The target is a bacterial cupin type-2 domain-containing protein.

Target sequence: MKIRRVVTSHDDKGKAVVAIDEVSRDVVSFRPGATIANIWSTAGFPVNNDSLKDTAKEISGTTRANGTVFRVIEYAPGVTPRNHRTDSIDYAVVLSGEIDMELDNQVVTLRAGDVLVQRGTIHNWVNRSTAPCVVAFVLIDAKPVEHDGKPLAAHG

Starting minibinder sequence: GEARKRLLELIQKAKKYFKGRKSPEMIEISKEANDLDKNHDSFSEEEAKILHAKLLDFIDKVFAV

A model of the two together, with the target as the first chain:
Amino acid sequence: MKIRRVVTSHDDKGKAVVAIDEVSRDVVSFRPGATIANIWSTAGFPVNNDSLKDTAKEISGTTRANGTVFRVIEYAPGVTPRNHRTDSIDYAVVLSGEIDMELDNQVVTLRAGDVLVQRGTIHNWVNRSTAPCVVAFVLIDAKPVEHDGKPLAAHG
Amino acid sequence: GEARKRLLELIQKAKKYFKGRKSPEMIEISKEANDLDKNHDSFSEEEAKILHAKLLDFIDKVFAV
Repeated sequence: MKIRRVVTSHDDKGKAVVAIDEVSRDVVSFRPGATIANIWSTAGFPVNNDSLKDTAKEISGTTRANGTVFRVIEYAPGVTPRNHRTDSIDYAVVLSGEIDMELDNQVVTLRAGDVLVQRGTIHNWVNRSTAPCVVAFVLIDAKPVEHDGKPLAAHG
Repeated sequence: GEARKRLLELIQKAKKYFKGRKSPEMIEISKEANDLDKNHDSFSEEEAKILHAKLLDFIDKVFAV
């Protein structure tokens, strides 16, 4: 997987510039069939755009407390199952291929061009096709989902 | 054997990726990978399978979406 990231900033005169234009270097695969590119992150709201730091390096996990994480993930056919929940709201776009999202009692097939809003739901990604699926995620830190006054577990 | 080889490969990959990371979760993964590296020659094939699964599950908590 090669993901070009273009990150803008401001020069010493306050003019808009490109600060980073590269194929993303923070790419790793630990779980068989899942490859992750870390693109960017933020801490705090409203976001502070004054910093010159490359905050892809400050990603601490799937979420960042009171912040955001931007990842692109490639799911190979037969990707290892991981049924899990994250305490986030996730905005996602399928960039290529297709993938099944398995919920507790239903399955939804997502294809290139489809968009997803994941509201802290437990899920499992299954690629039943013959080609990789690439999905861009923005994960935004959220309160744990509560049911009958009790938080639902944030794990897989 | 093969299980110990796979565990060693995961250990080395984790040490390389998580070195110098600042978050508490990533620091813990780095520490676990280093601790396992100190003892990797002493594990049976069955222990290596268990430790591989455990380390991978620990890592995946910072990556799963």

All structures and binding changes described here are computer predictions, not experimental observations.

## Variant 1: L56K and K61R

Q: Tell me if L56K with K61R compromises binding.

A: Yes, predicted binding falls far below that of the starting sequence, which remains the working design, the best so far and the basis for each new variant. Binder L56, in helix 3, rests against target F30, while binder K61 only grazes target T62 and R82. The variant cannot be placed reliably on the target. A charged lysine is a poor substitute for leucine beside an aromatic ring, so L56K is the likelier cause, though neither replacement is tried alone.

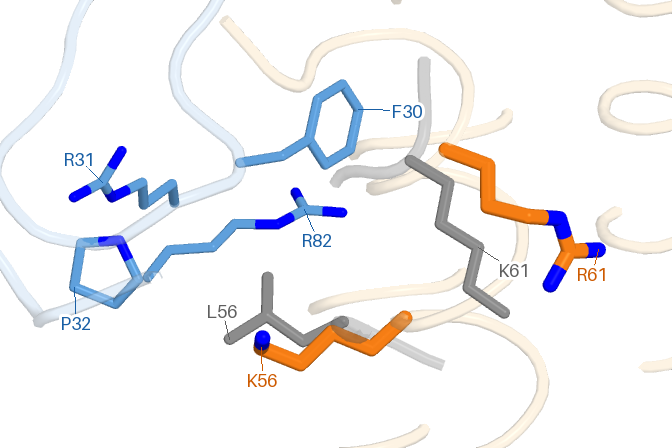
L56K and K61R near target F30, R31, P32 and R82, with old side chains in gray, new ones in orange and target residues in blue. Each close-up shows one of several predicted models, with close polar atoms joined by dashes; the text counts only contacts that most of the models share.

## Variant 2: A14Q and F18S

Q: Should A14Q with F18S be avoided?

A: Yes, modelled binding drops sharply. Both positions lie in binder helix 1, where F18 presses against target F30 and A14 just reaches it. With the replacements, no dependable binding arrangement emerges. Serine removes an aromatic partner for F30 and glutamine adds polar bulk next to it, so either could spoil this hydrophobic contact.

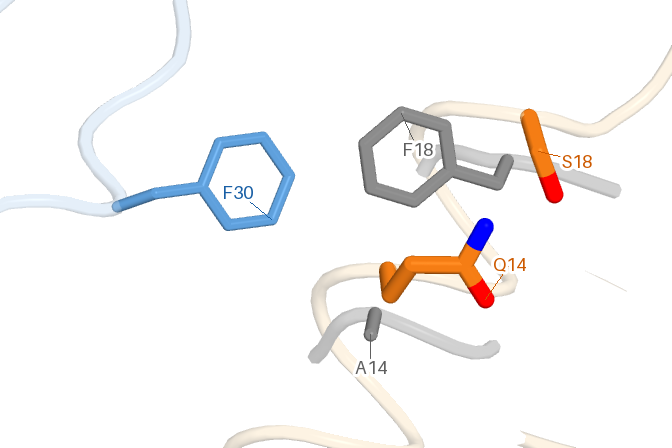
A14Q and F18S with target F30.

## Variant 3: Y17N and V65S

Q: I'm tempted to drop Y17N with V65S from the panel. Would that mean missing a better binder?

A: No, drop it; predicted binding declines steeply. Binder Y17, in helix 1, hydrogen-bonds to target D26 and N38 and lies against D26, V28 and F30. The binder's last residue, V65, nestles among target I73, F137 and L139, while its backbone hydrogen-bonds to H84, H123 and W125. The variant's position on the target is uncertain. Both replacements substitute smaller, polar side chains for well-fitted ones, and this pair cannot show how much each costs.

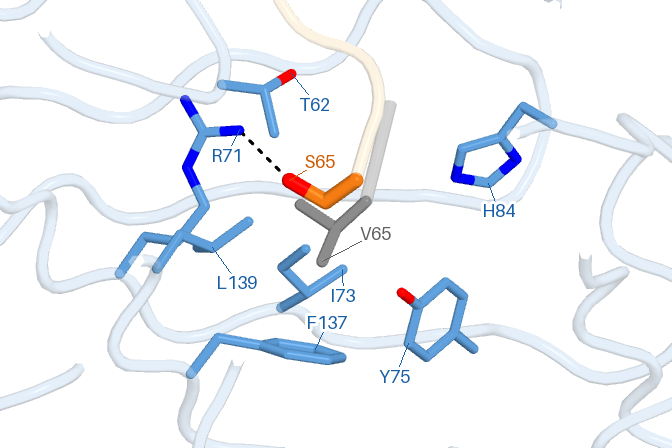
V65S among target T62, R71, I73, Y75, H84, F137 and L139.

## Variant 4: K13A and D60N

Q: Can I order K13A with D60N without worrying about losing binding?

A: No, binding is expected to drop heavily. Binder K13, in helix 1, hydrogen-bonds to the backbone of target S29 and leans on F30. Binder D60, in helix 3, forms salt bridges with target R31 and R82. No trustworthy complex is found for the variant. Alanine lacks lysine's reach and amino group, and asparagine keeps aspartate's shape without its charge, so polar anchors are plausibly lost on both helices.

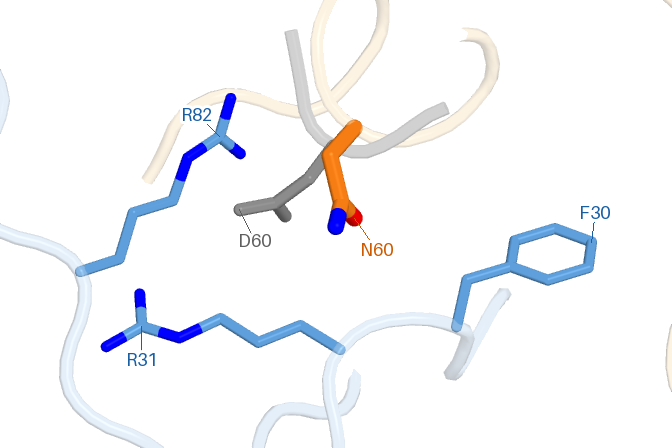
D60N with target F30, R31 and R82.

## Variant 5: I59P and D60H

Q: I only have budget for variants that improve binding. Does I59P with D60H qualify?

A: It doesn't; computed binding goes far down. In binder helix 3, I59 contacts target F30, and D60 pairs with target R31 and R82. The model cannot settle on a placement for the variant. Proline tends to disrupt helices, and histidine offers the arginines no negative charge, so either could account for the loss.

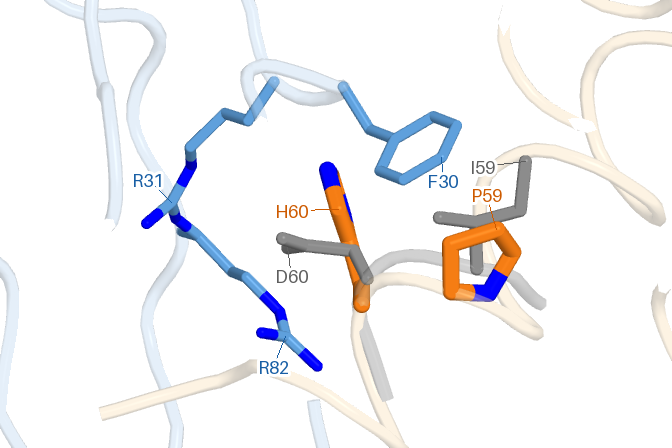
D60H and I59P with target F30, R31 and R82.

## Variant 6: A14I

Q: Could you give me your best estimate of whether A14I strengthens, weakens or preserves binding to the target?

A: It weakens it, by this prediction. Binder A14 sits at the fringe of target F30, and with isoleucine there the binding arrangement becomes uncertain. Adding hydrophobic surface is therefore not enough. Together with the earlier variant containing A14Q, this suggests there is little room for a larger side chain, whether polar or nonpolar.

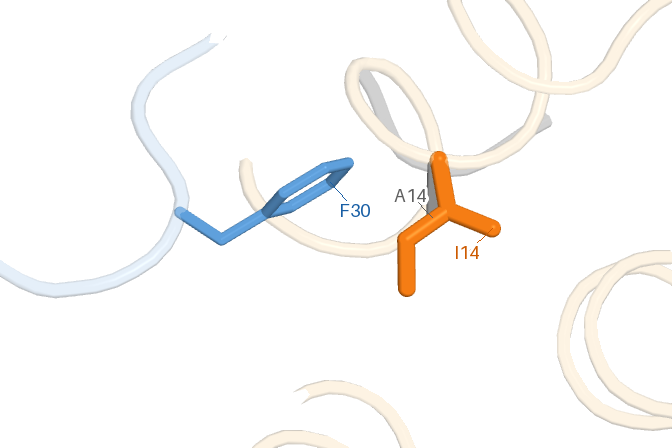
A14I beside target F30.

## Variant 7: K13S and D57E

Q: Tell me if K13S with D57E compromises binding.

A: Yes, the model predicts that binding is compromised. Serine at binder position 13 loses lysine's hydrogen bond to the target S29 backbone and only brushes F30. In binder helix 3, D57 forms a salt bridge with target R82, whereas E57 makes no lasting target contact. Keeping the charge does not keep the bridge here, perhaps because the longer side chain misplaces it. Either loss could contribute.

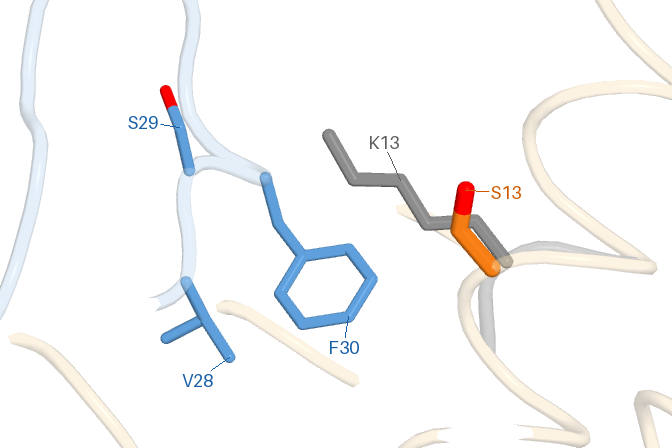
K13S with target V28, S29 and F30.

## Variant 8: I59L and A64D

Q: Should I59L with A64D be avoided?

A: Yes, predicted binding drops a long way. Binder I59 touches target F30. A64, in the binder's tail, sits against target H84 and hydrogen-bonds through its backbone to T62. The variant yields no reliable bound structure. Leucine changes the branching next to F30, and aspartate brings a charge into what may be a confined space, but their effects cannot be separated.

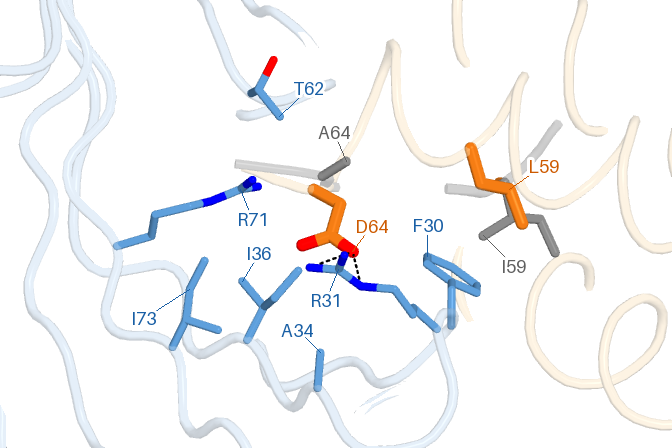
A64D and I59L with target F30, R31, A34, I36, T62, R71 and I73.

## Variant 9: M26Q and V62L

Q: I'm tempted to drop M26Q with V62L from the panel. Would that mean missing a better binder?

A: Yes, keep it; it is predicted to bind better and becomes the working design. In binder helix 2, Q26 keeps methionine's contact with target S60 and adds a hydrogen bond to the backbone of target I59. At the end of helix 3, L62 retains valine's contact with target G61 and its backbone bonds to T62 and R71. It also reaches S60 and gains further backbone bonding to T62, while binder S23 loses touch with S60. A polar amide and a longer hydrophobic side chain may both suit this target loop, but the credit belongs to the pair.

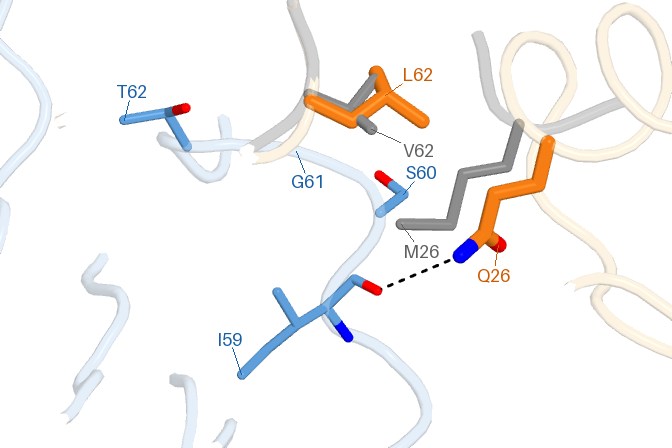
V62L and M26Q along target I59, S60, G61 and T62.

## Variant 10: F63M

Q: Can I order F63M without worrying about losing binding?

A: No, the prediction is that binding drops. Binder F63, at the end of helix 3, lies against target V28, F30 and I36. Methionine keeps F30, I36 and the backbone bond to R71, but misses V28, which binder K13 now touches. Binder Y17 also loses its hold on target D26, and L62 loses a backbone bond to T62. The broad, rigid ring seems to fill this patch and steady its neighbours better than a flexible chain does.

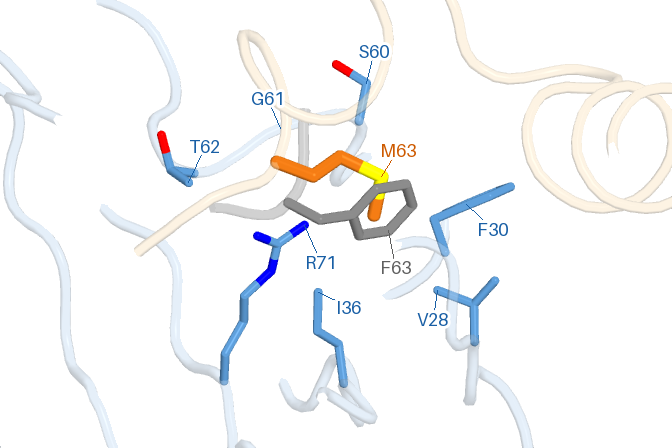
F63M with target V28, F30, I36, S60, G61, T62 and R71.

## Variant 11: F18L and I59L

Q: I only have budget for variants that improve binding. Does F18L with I59L qualify?

A: It doesn't; modelled binding goes down sharply. Binder F18 and I59 meet target F30 from different helices, and with leucine at both positions no convincing complex forms in the model. Since both stay hydrophobic, shape appears to matter around F30. Both variants containing I59L fare badly, but each carries another replacement, so its own effect is unresolved.

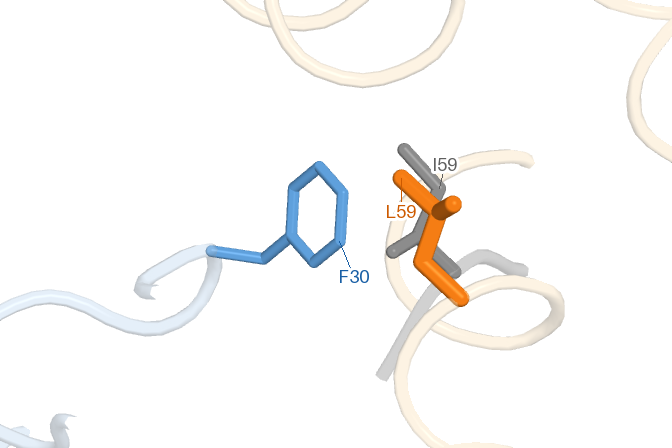
I59L beside target F30.

## Variant 12: K61Q and A64Q

Q: Could you give me your best estimate of whether K61Q with A64Q strengthens, weakens or preserves binding to the target?

A: Weakens, by this computed estimate. Binder Q61 skims target T62, R82 and G156 just as lysine does. Binder Q64 keeps alanine's contacts with target T62 and H84, and also lies against R82 and hydrogen-bonds to it. These contacts do not explain the decline, and they show that an added hydrogen bond is no guarantee of improvement.

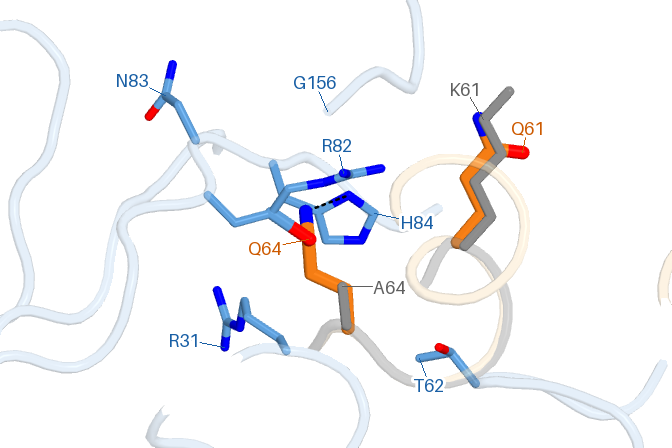
A64Q and K61Q with target R31, T62, R82, N83, H84 and G156.

## Variant 13: R21W and L62S

Q: Tell me if R21W with L62S compromises binding.

A: Yes, predicted binding is severely compromised. Binder R21, in the loop after helix 1, forms a salt bridge with target D26, and binder L62 covers target S60 and G61. Where the variant would sit is unclear. Tryptophan cannot supply the positive charge, and serine gives up most of leucine's surface, so both are plausible causes.

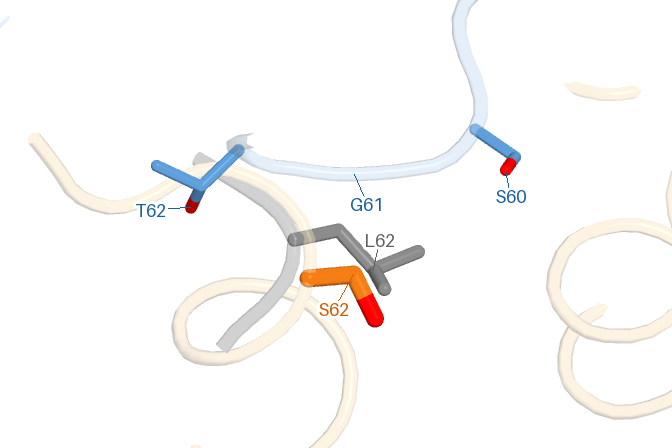
L62S with target S60, G61 and T62.

## Variant 14: F58K

Q: Should F58K be avoided?

A: No, it boosts predicted binding and is carried into the working design. Neither phenylalanine nor lysine at this position in binder helix 3 touches the target consistently. The only interface change is the loss of binder Q26's hydrogen bond to the backbone of target I59, so contacts do not account for the gain. Lysine may suit the binder's own helix or surface better, but that is conjecture.

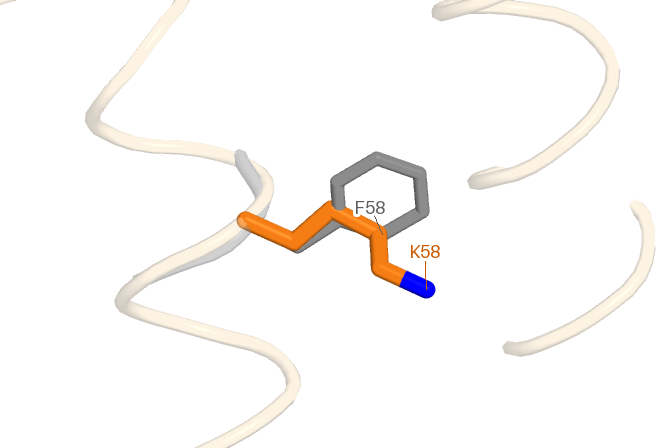
F58K, with no target residue close enough to be drawn.

## Variant 15: Y17W

Q: I'm tempted to drop Y17W from the panel. Would that mean missing a better binder?

A: No, drop it; computed binding declines greatly. Binder W17 still lies against target V28 and F30 and also touches D26, but tyrosine's hydrogen bonds to D26 and N38 are gone. Binder Q26 regains its bond to the target I59 backbone, which evidently does not compensate. An aromatic ring alone seems insufficient here without tyrosine's well-placed hydroxyl.

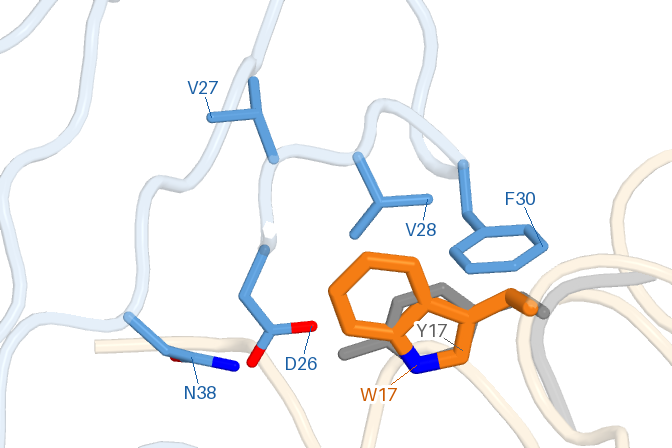
Y17W with target D26, V27, V28, F30 and N38.

## Variant 16: A64F

Q: Can I order A64F without worrying about losing binding?

A: No, binding is expected to drop. Binder A64 rests on target H84, whereas F64 also reaches R31, A34, Y75, V79 and R82 and bonds to H84 through its backbone. Next door, binder V65 exchanges a backbone bond to target H123 for one to Y75. The ring may shift the tail out of its preferred position despite the extra contact. Along with the variants containing A64D and A64Q, this points toward a small residue here.

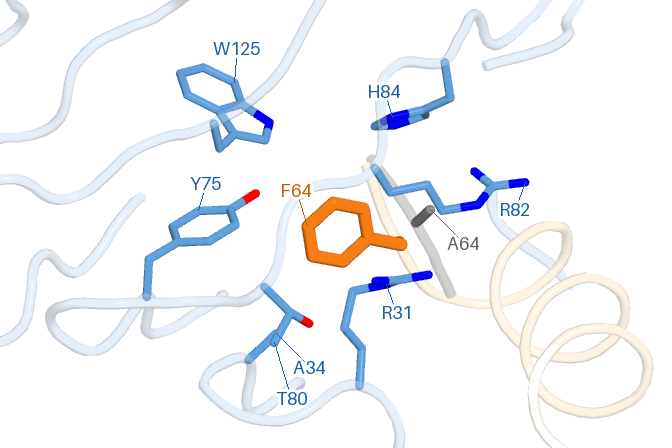
A64F among target R31, A34, Y75, T80, R82, H84 and W125.

## Variant 17: Y17N

Q: I only have budget for variants that improve binding. Does Y17N qualify?

A: It doesn't; predicted binding goes down steeply. Binder Y17 bonds to target D26 and N38 while covering V28 and F30, and with asparagine the binder has no well-defined placement. Asparagine can form hydrogen bonds but lacks tyrosine's reach and ring. Taken with Y17W, this suggests that the site needs both ring and hydroxyl. Y17N could also explain the earlier loss with V65S, leaving that replacement's effect unknown.

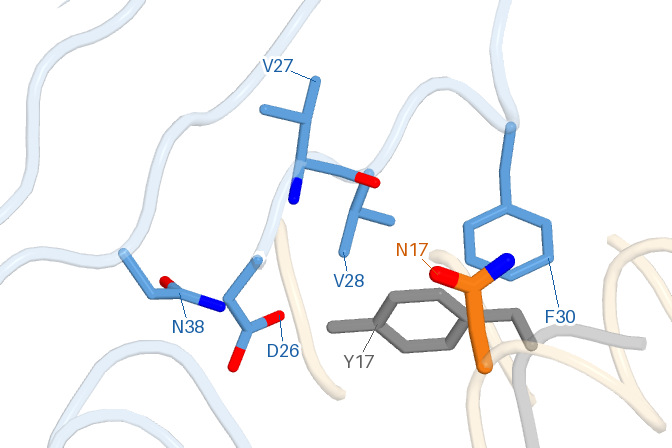
Y17N with target D26, V27, V28, F30 and N38.

## Variant 18: I27K and L55F

Q: Could you give me your best estimate of whether I27K with L55F strengthens, weakens or preserves binding to the target?

A: Strengthens, by this prediction, and both replacements join the working design. Binder positions 27, in helix 2, and 55, in helix 3, make no persistent target contact before or after, so the interface offers no explanation. The pair might alter how the binder's helices fit together, and neither replacement can be credited alone.

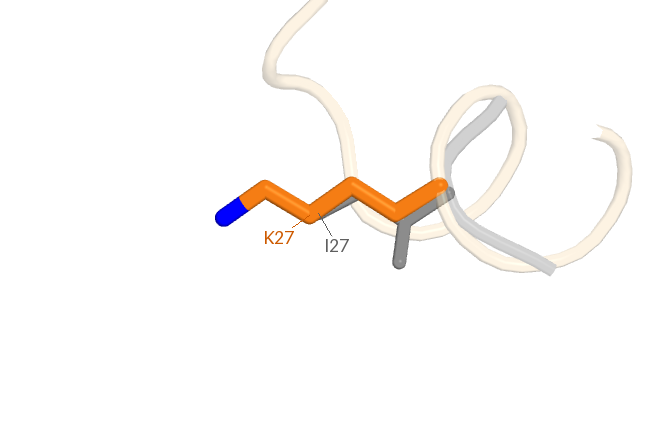
I27K and L55F, with no target residue close enough to be drawn.

## The final design

The best design carries M26Q, I27K, L55F, F58K and V62L. It is predicted to bind far better than the starting sequence, with a confidently modelled interface.

Final sequence: GEARKRLLELIQKAKKYFKGRKSPEQKEISKEANDLDKNHDSFSEEEAKILHAKFLDKIDKLFAV

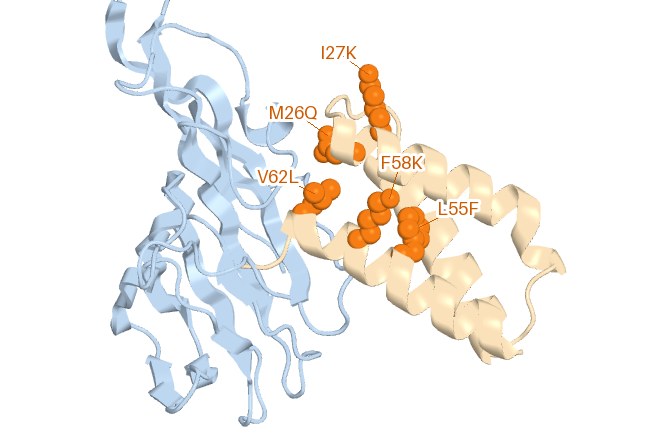
The final complex, with the target in pale blue, the binder in pale orange and side chains that differ from the start as orange spheres.

## What this target wants

The predictions favor a close-fitting, largely hydrophobic cradle for target F30, formed by binder L10, Y17, F18, L56, I59 and F63, with a small alanine at position 14. Tyrosine is preferred at 17, where it also bonds to target D26 and N38, and phenylalanine at 63, where it extends to target V28 and I36.

Around this core, they favor keeping binder K13 for the target S29 backbone, R21 for target D26, D57 for target R82, and D60 for target R31 and R82, although these were only changed in pairs. Binder Q26 and L62 together suit the target loop around S60 and G61. In the tail, the modelled interface has a small A64 against target H84 and a hydrophobic V65 among I73, F137 and L139, secured by backbone hydrogen bonds.

The predictions argue against reshaping the F30 cradle or making it more polar, removing the charged partners, and enlarging positions 14 or 64. More contact does not always bring better predicted binding, and gains can come from outside the interface, as with F58K and the I27K and L55F pair.